Scientist: The target is a flavin reductase like domain-containing protein from Actinomycetes: MAPVDAALIDRVKQAHRAFPSGVTIVTALVAGRPIGLAVSAFSSVSMEPPTVLACVNSSSKSHADMCDAGHLGISVLSRTQSGVLAAFARSGGDKFRDVAWHQGRAETPLIDGAAATFEVQVVSRVEVGTHSVFFGEVTGVETSGVAPLVYLGGSFFDGDRLADP

The starting binder is a nanobody: QVQLVESGGGVVQPGRSLRLSCAASGFTFRPLYDGWYRQAPGKQRELVASIFNSLGDTNYADSVKGRFTISRDNSKNTMYLQMNSLKPEDTAVYYCATLEFDFGTGKAAEHWGQGTQVTVSS

Co-folded model of the target and the binder:
Amino acid sequence: MAPVDAALIDRVKQAHRAFPSGVTIVTALVAGRPIGLAVSAFSSVSMEPPTVLACVNSSSKSHADMCDAGHLGISVLSRTQSGVLAAFARSGGDKFRDVAWHQGRAETPLIDGAAATFEVQVVSRVEVGTHSVFFGEVTGVETSGVAPLVYLGGSFFDGDRLADP
Amino acid sequence: QVQLVESGGGVVQPGRSLRLSCAASGFTFRPLYDGWYRQAPGKQRELVASIFNSLGDTNYADSVKGRFTISRDNSKNTMYLQMNSLKPEDTAVYYCATLEFDFGTGKAAEHWGQGTQVTVSS
């Protein structure tokens, strides 16, 4: 493993603050039990077929179980779901007890009230540094029209407060 | 190194007020969520009040609604718990806690103070 350049890491973290993202909860049902975690590293990969990726930290307690899941759920949090984010950002506990959710057609857990939900079939997984990149073909998608929760500059914003340029 | 330092605890008579402070330092990123928790002797630790720092949303345990107010001064990295109309049932060790979440790396870290004693008795 290459030596860590702390100064470079700090500069990269600073640069990341310039890139806005949504806030997602990546979920799975494993041995009948729902698991999930908050993820910012989500992206569209292709439309032919519709494919997305999500990056999951290998140190997460959910990581090993997600590696065994054939399907993932991905819920894009809405402007009013900071409490859901907090629930999934905390370590331990039963994250799904305090959060409203349902299962989609592929039985993946999907967060109620999300701005959008994806169900995906995992088609590839790659380990890079501290994370696994899960590639999933989209098998189901829903949108609600509710504005998303937005992450930018190390802070969270109400997506409904964005103005036309 | 994140450090949380509580202050403002003490012994007070029922019906009086106290203001707890939690001074925080050492964050790499702005805390996502701050909270006050309490633990009475022989009881489990319970959430008293919490605040989502970017949006300002607050939440309170039913037993303290209308009497306690959480707030945060971001310029001082300090959160407060204003406790009015104190009751003997509010006697506990009070802890501040923060949740730091770095969305760029996906890392979360919970941080806890050492606690401050609040005793409400005549």
């Amino acid at each position: 493993m290459a030596p860590v350049d702390a100064a470079l890491i700090d500069r990269v973290k600073q640069a990341h603050r310039a890139f806005p993202s949504g806030v997602t909860i990546v979920t799975a049902l494993v041995a009948g039990r729902p698991i999930g975690l908050a993820v910012s590293a989500f992206s569209s990969v292709s439309m032919e077929p519709p494919t997305v990726l999500a990056c999951v930290n290998s140190s997460s307690k959910s990581h090993a179980d997600m590696c065994d899941a054939g399907h993932l759920g991905i819920s894009v949090l809405s402007r009013t779901q900071s409490g859901v984010l907090a629930a999934f950002a905390r370590s331990g506990g039963d994250k799904f007890r305090d959060v409203a959710w349902h299962q989609g057609r592929a039985e993946t857990p999907l967060i109620d009230g999300a701005a959008a939900t994806f169900e995906v079939q995992v088609v590839s997984r790659v380990e890079v540094g501290t994370h696994s990149v899960f590639f999933g073909e989209v098998t189901g998608v829903e949108t609600s029209g509710v504005a998303p929760l937005v992450y930018l500059g190390g802070s969270f914003f109400d997506g409904d407060r964005l103005a036309d340029p | 190194q994140v450090q949380l330092v509580e202050s403002g605890g003490g012994v007070v008579q029922p019906g009086r007020s106290l203001r707890l402070s939690c001074a925080a330092s050492g964050f790499t990123f702005r805390p996502l969520y701050d909270g006050w928790y309490r633990q009475a002797p022989g009881k489990q630790r319970e959430l008293v009040a919490s605040i989502f720092n970017s949006l300002g949303d607050t939440n309170y345990a039913d037993s303290v609604k209308g009497r306690f107010t959480i707030s945060r001064d971001n310029s001082k990295n300090t959160m407060y718990l204003q406790m009015n109309s104190l009751k003997p049932e509010d006697t506990a060790v009070y802890y501040c806690a923060t949740l730091e979440f770095d969305f760029g790396t996906g890392k979360a870290a919970e941080h806890w103070g050492q606690g401050t004693q609040v005793t409400v008795s005549s």

Where do they meet?

Colleague: Numbering each chain sequentially, without an antibody scheme, the site includes a target helix carrying S82, L85, A86 and A89, the adjoining R90, a strand through S155, F156 and F157, and a patch formed by V23, V39, S40 and Y151. The binder's CDR1 and CDR2 meet the helix and strand, while CDR3 reaches the helix, R90 and the patch. All structures and shifts in binding here come from computation, with nothing measured.

Scientist: With that nanobody as the template, what does L32T in CDR1 do?

Colleague: The mutant ranks worse. L32 rests against the target's L85 and F156, and with threonine no reliable binding pose emerges. A shorter, more polar side chain probably covers that hydrophobic surface poorly.

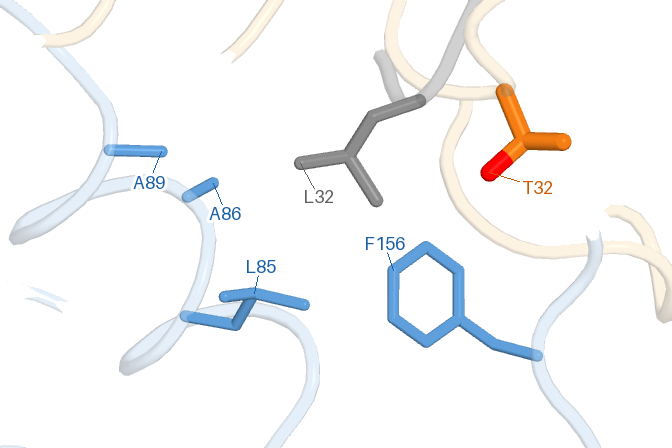
L32T laid onto the template's pose, with the old side chain gray, the new one orange, and target residues L85, A86, A89 and F156 blue. Only one of the repeated predictions is pictured each time, with dashes for its possible hydrogen bonds; the description keeps to bonds found in a majority of the models.

Scientist: What about D57T in CDR2 together with A108Y in CDR3?

Colleague: Predicted binding is weaker. In the template, D57 hydrogen-bonds to target S82 and A108 just grazes target A89. The mutant cannot be placed with confidence, so a lost bond, crowding by tyrosine, or both could be responsible.

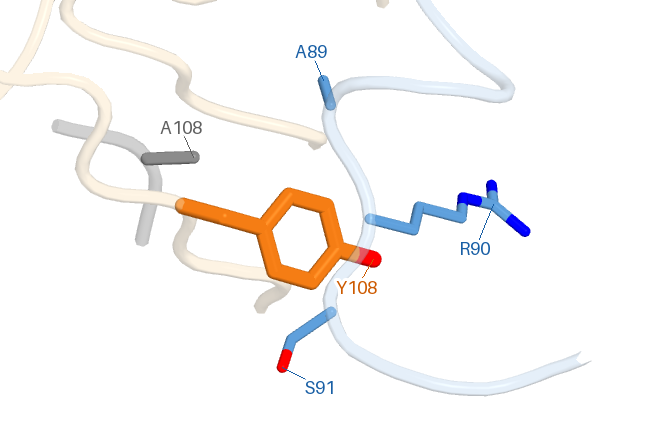
A108Y beside target residues A89, R90 and S91.

Scientist: And G104L in CDR3?

Colleague: That is expected to enhance affinity, and the mutant becomes the template. Glycine only brushes the target's S40 and Y151, whereas leucine reaches K13 and H16 on another target helix. Lysine's hydrocarbon stem and histidine's ring both offer packing surface, which plausibly outweighs the contact that binder L99 loses with target A89.

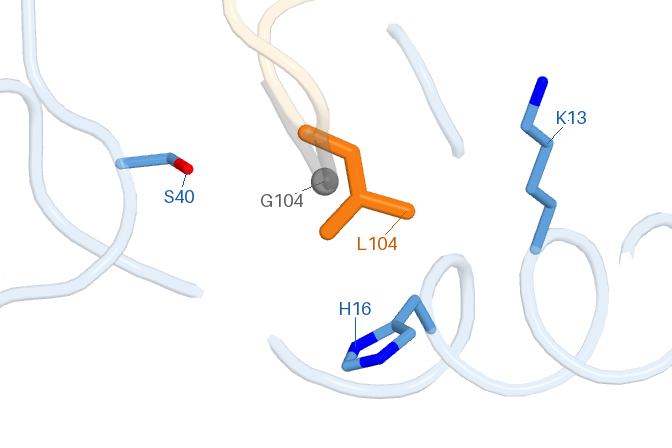
G104L with target residues K13, H16 and S40.

Scientist: How does F52L in CDR2 fare?

Colleague: It is predicted to bind more weakly. F52 lies against the target's S82, L85 and F156, spanning helix and strand, and the mutant's pose is uncertain. Leucine is hydrophobic too, so the ring's size and flat shape seem to matter.

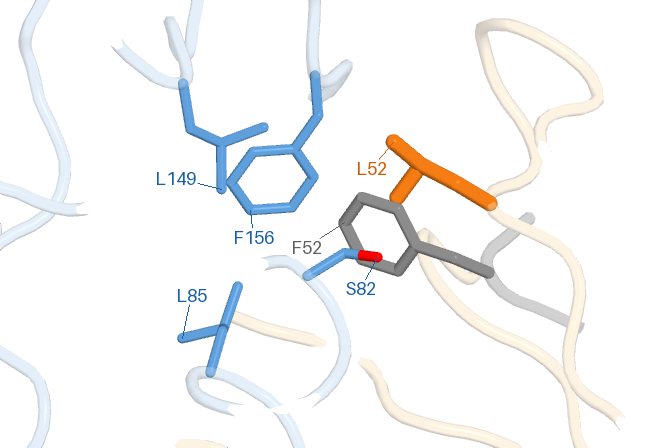
F52L among target residues S82, L85, L149 and F156.

Scientist: What happens with A108M?

Colleague: This one ranks worse. Alanine's faint contact with target A89 gives way to a complex with no dependable pose. There may be too little room for a long side chain at the end of the helix.

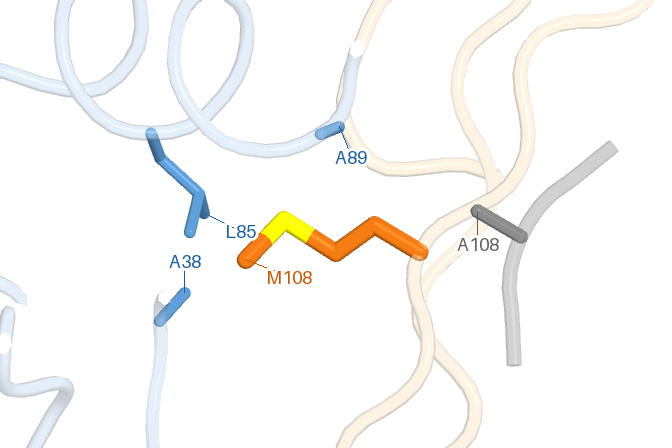
A108M near target residues A38, L85 and A89.

Scientist: What does L104I do?

Colleague: Predicted binding is about the same, so the template keeps leucine. Isoleucine retains the contact with target H16 but trades K13 for Y151. Moving the branch seems to exchange one packing partner for a comparable one.

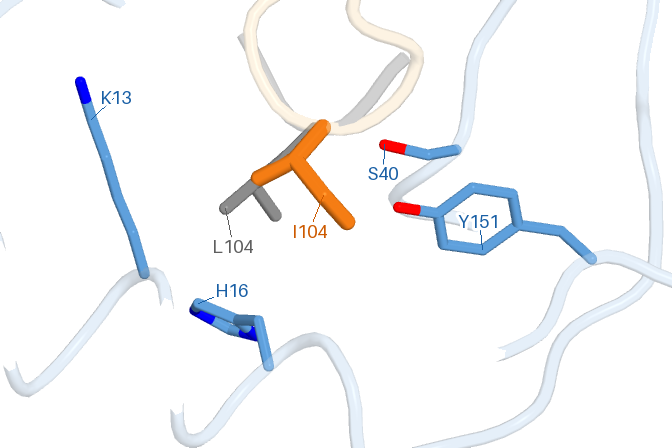
L104I with target residues K13, H16, S40 and Y151.

Scientist: And S54D in CDR2?

Colleague: The mutant is predicted to bind more tightly and takes over as the template. Like serine, aspartate touches target F156 and hydrogen-bonds to its backbone, but it also lies against S155. Binder R30 gains a hydrogen bond to the backbone of target G154 as well. A carboxylate is a good hydrogen-bond acceptor, and may seat the binder more snugly along this strand.

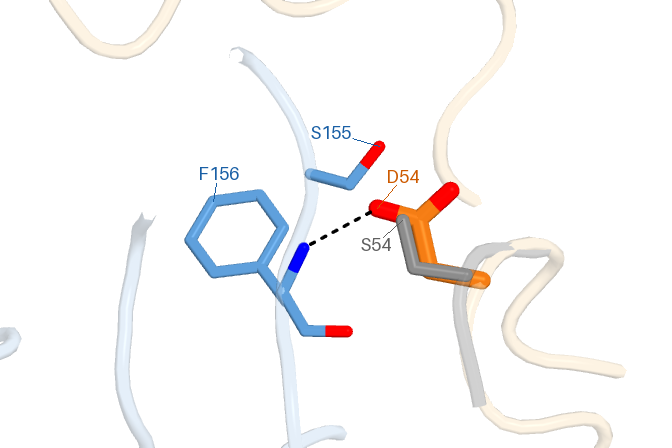
S54D beside target residues S155 and F156.

Scientist: How does L104K compare?

Colleague: It ranks about level, and leucine stays. Lysine leaves the target's K13 and H16 and rests on Y151, while binder F103 picks up target A38. Apparently several side chains with enough hydrocarbon can find a partner here.

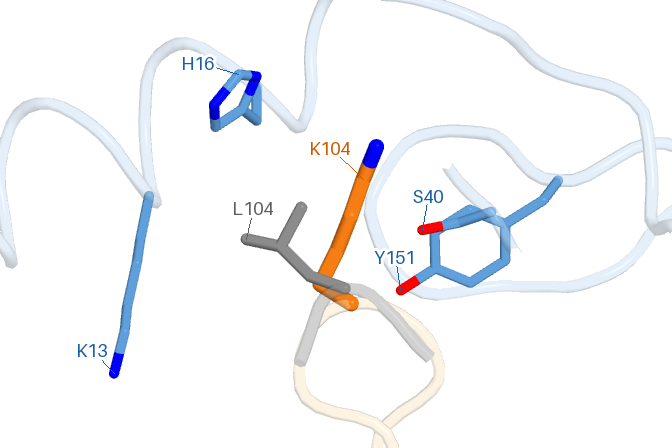
L104K with target residues K13, H16, S40 and Y151.

Scientist: What about D54W?

Colleague: That change is expected to reduce affinity. Tryptophan still contacts the target's S155 and F156, but the backbone hydrogen bond disappears. Binder R30 also loses its bond to target G154, and binder F52 its contact with target L85, although binder Y33 gains target G83. The bulky ring may be shifting the neighbouring contacts.

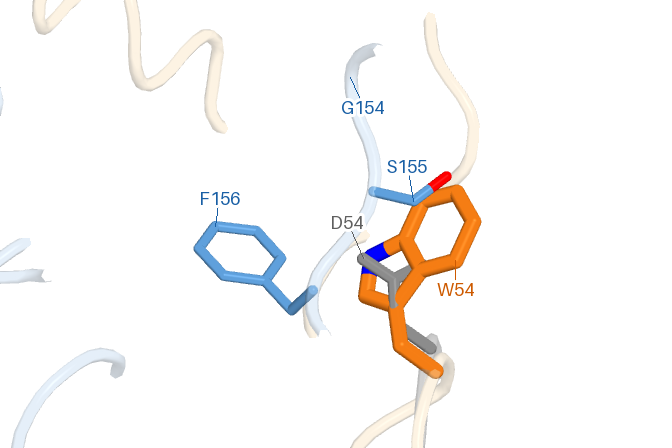
D54W beside target residues G154, S155 and F156.

Scientist: And F52Y?

Colleague: Predicted binding weakens. The ring keeps target S82 but leaves L85 and F156 for G83 and A86, and binder L32 also gains target A86. The added hydroxyl probably suits the hydrophobic spot poorly, moving the ring to where it no longer bridges helix and strand.

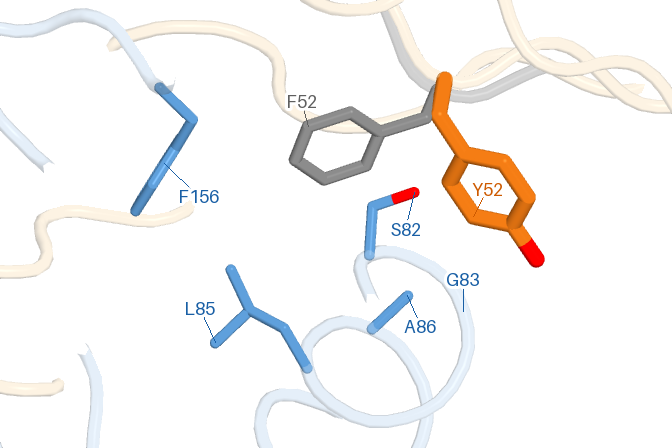
F52Y among target residues S82, G83, L85, A86 and F156.

Scientist: What comes of pairing Y33E in CDR1 with A108S?

Colleague: The pair ranks better, and both changes enter the template. Y33 was resting on the target's A86 and R90; glutamate keeps A86 and forms a salt bridge with R90. Serine turns a glancing contact with target A89 into a hydrogen bond to its backbone, and binder L32 gains target A86. Both changes make chemical sense, but neither can be credited separately.

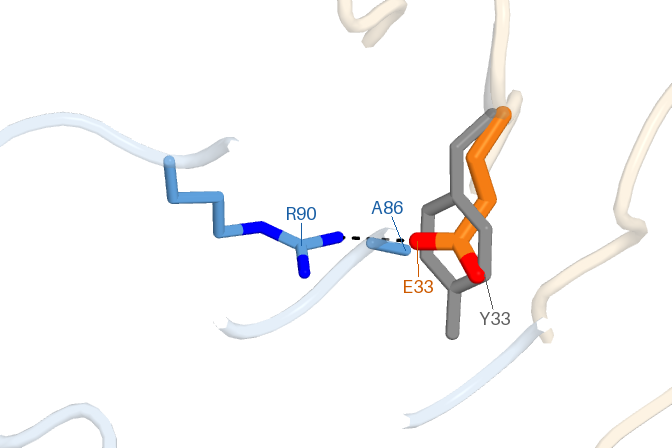
Y33E with target residues A86 and R90.

Scientist: What does F29L in CDR1 do?

Colleague: Expected affinity is essentially unchanged, so F29 remains. Neither side chain touches the target consistently, which may explain the tolerance. Binder R30 adds packing against target S155 without evident benefit.

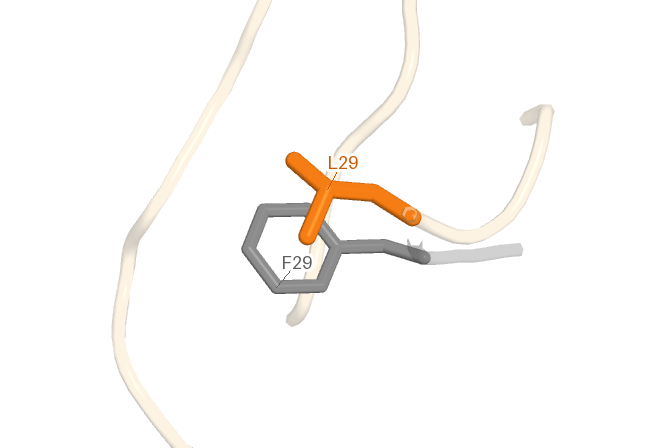
F29L, with no target residue close enough to draw.

Scientist: How about S108I?

Colleague: Predicted binding is far weaker. Isoleucine touches target A89, but its side chain cannot make serine's hydrogen bond. Binder L99 loses target A86, and new hydrogen bonds from binder Y37 to target R90 and from binder E110 to target S91 do not compensate. Taken with the methionine mutant, this suggests that position 108 needs to be small.

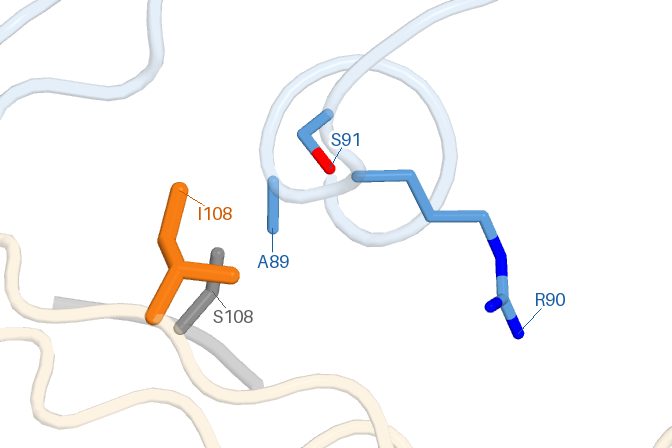
S108I beside target residues A89, R90 and S91.

Scientist: And D54N?

Colleague: It ranks worse than the template. Asparagine keeps the contact with target S155 and the bond to the F156 backbone, but stops packing on F156, which binder L55 now touches. Binder R30 also comes near target R17, a like charge. The hydrogen bond alone seems insufficient, and aspartate's negative charge may help offset the nearby arginines.

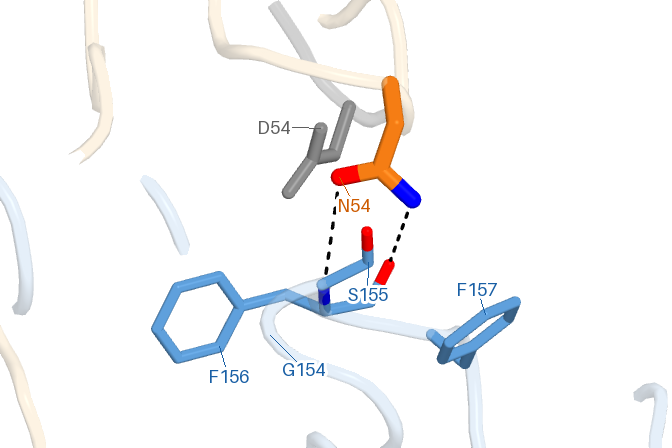
D54N with target residues G154, S155, F156 and F157.

Scientist: What happens with N53V in CDR2?

Colleague: Predicted binding is stronger, so valine joins the template. Neither residue makes lasting contact with the target, and the contacts do not explain the gain. An effect on the loop's shape is possible.

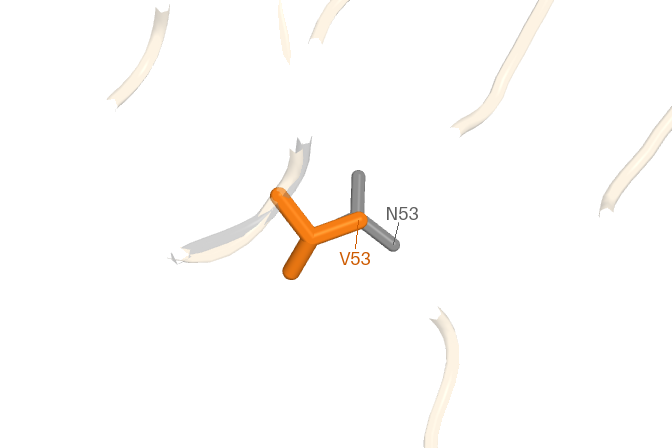
N53V, with no target residue near enough to show.

Scientist: And F103L in CDR3?

Colleague: The ranking hardly moves, and the template keeps phenylalanine. Both side chains nestle among the target's V23, A38, V39, S40, Y151 and F156. The mutant lacks the hydrogen bond from its backbone to target S40, while binder F101 gains target A38. This patch appears to accept hydrophobic bulk without requiring a ring.

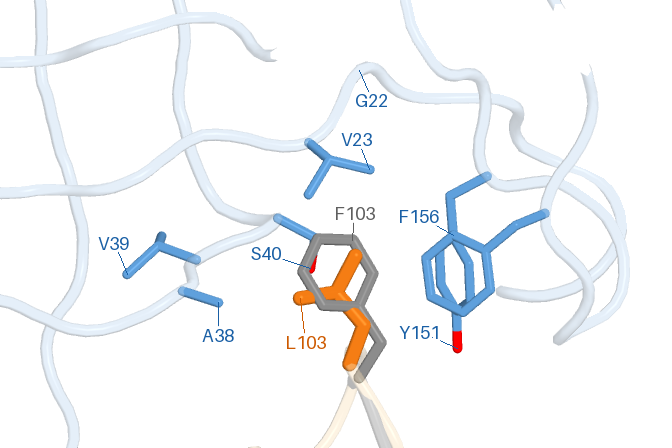
F103L among target residues G22, V23, A38, V39, S40, Y151 and F156.

Scientist: Which design comes out best overall?

Colleague: The one carrying Y33E, N53V, S54D, G104L and A108S. It ranks far better than the start, and its interface is predicted with confidence: QVQLVESGGGVVQPGRSLRLSCAASGFTFRPLEDGWYRQAPGKQRELVASIFVDLGDTNYADSVKGRFTISRDNSKNTMYLQMNSLKPEDTAVYYCATLEFDFLTGKSAEHWGQGTQVTVSS

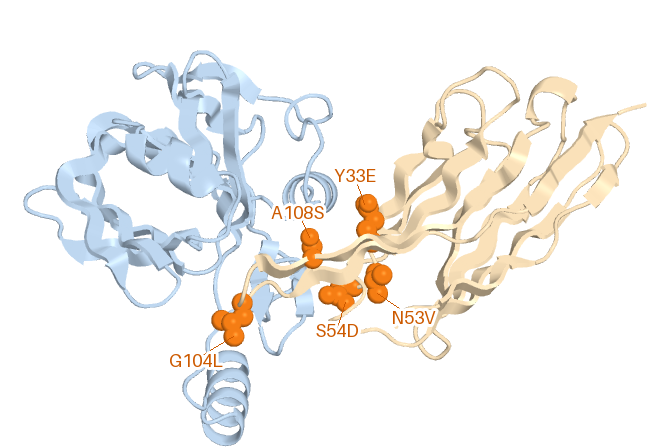
The whole final complex, with the target pale blue, the binder pale orange, and side chains that differ from the start as orange spheres.

Scientist: So what does this target want from a binder?

Colleague: The predictions favor a hydrophobic centre with well-placed polar groups around it. Binder L32 and F52 cover the target's L85 and F156, while phenylalanine or leucine at 103 fills the patch around target V23 and Y151. Position 104 does better with leucine than glycine, with isoleucine and lysine about equal to leucine.

Around that centre, they favor aspartate at 54 against the target's strand backbone and, as a pair, glutamate at 33 facing target R90 with serine at 108 bonding to the backbone of target A89. Valine is preferred at 53 for reasons the contacts leave open. Binder R30, L55, D57, L99, F101 and E110 also line the interface, though no mutant isolates their roles.

The predictions argue against threonine at 32, leucine or tyrosine at 52, tryptophan or asparagine in place of aspartate at 54, and bulky residues at 108, especially isoleucine.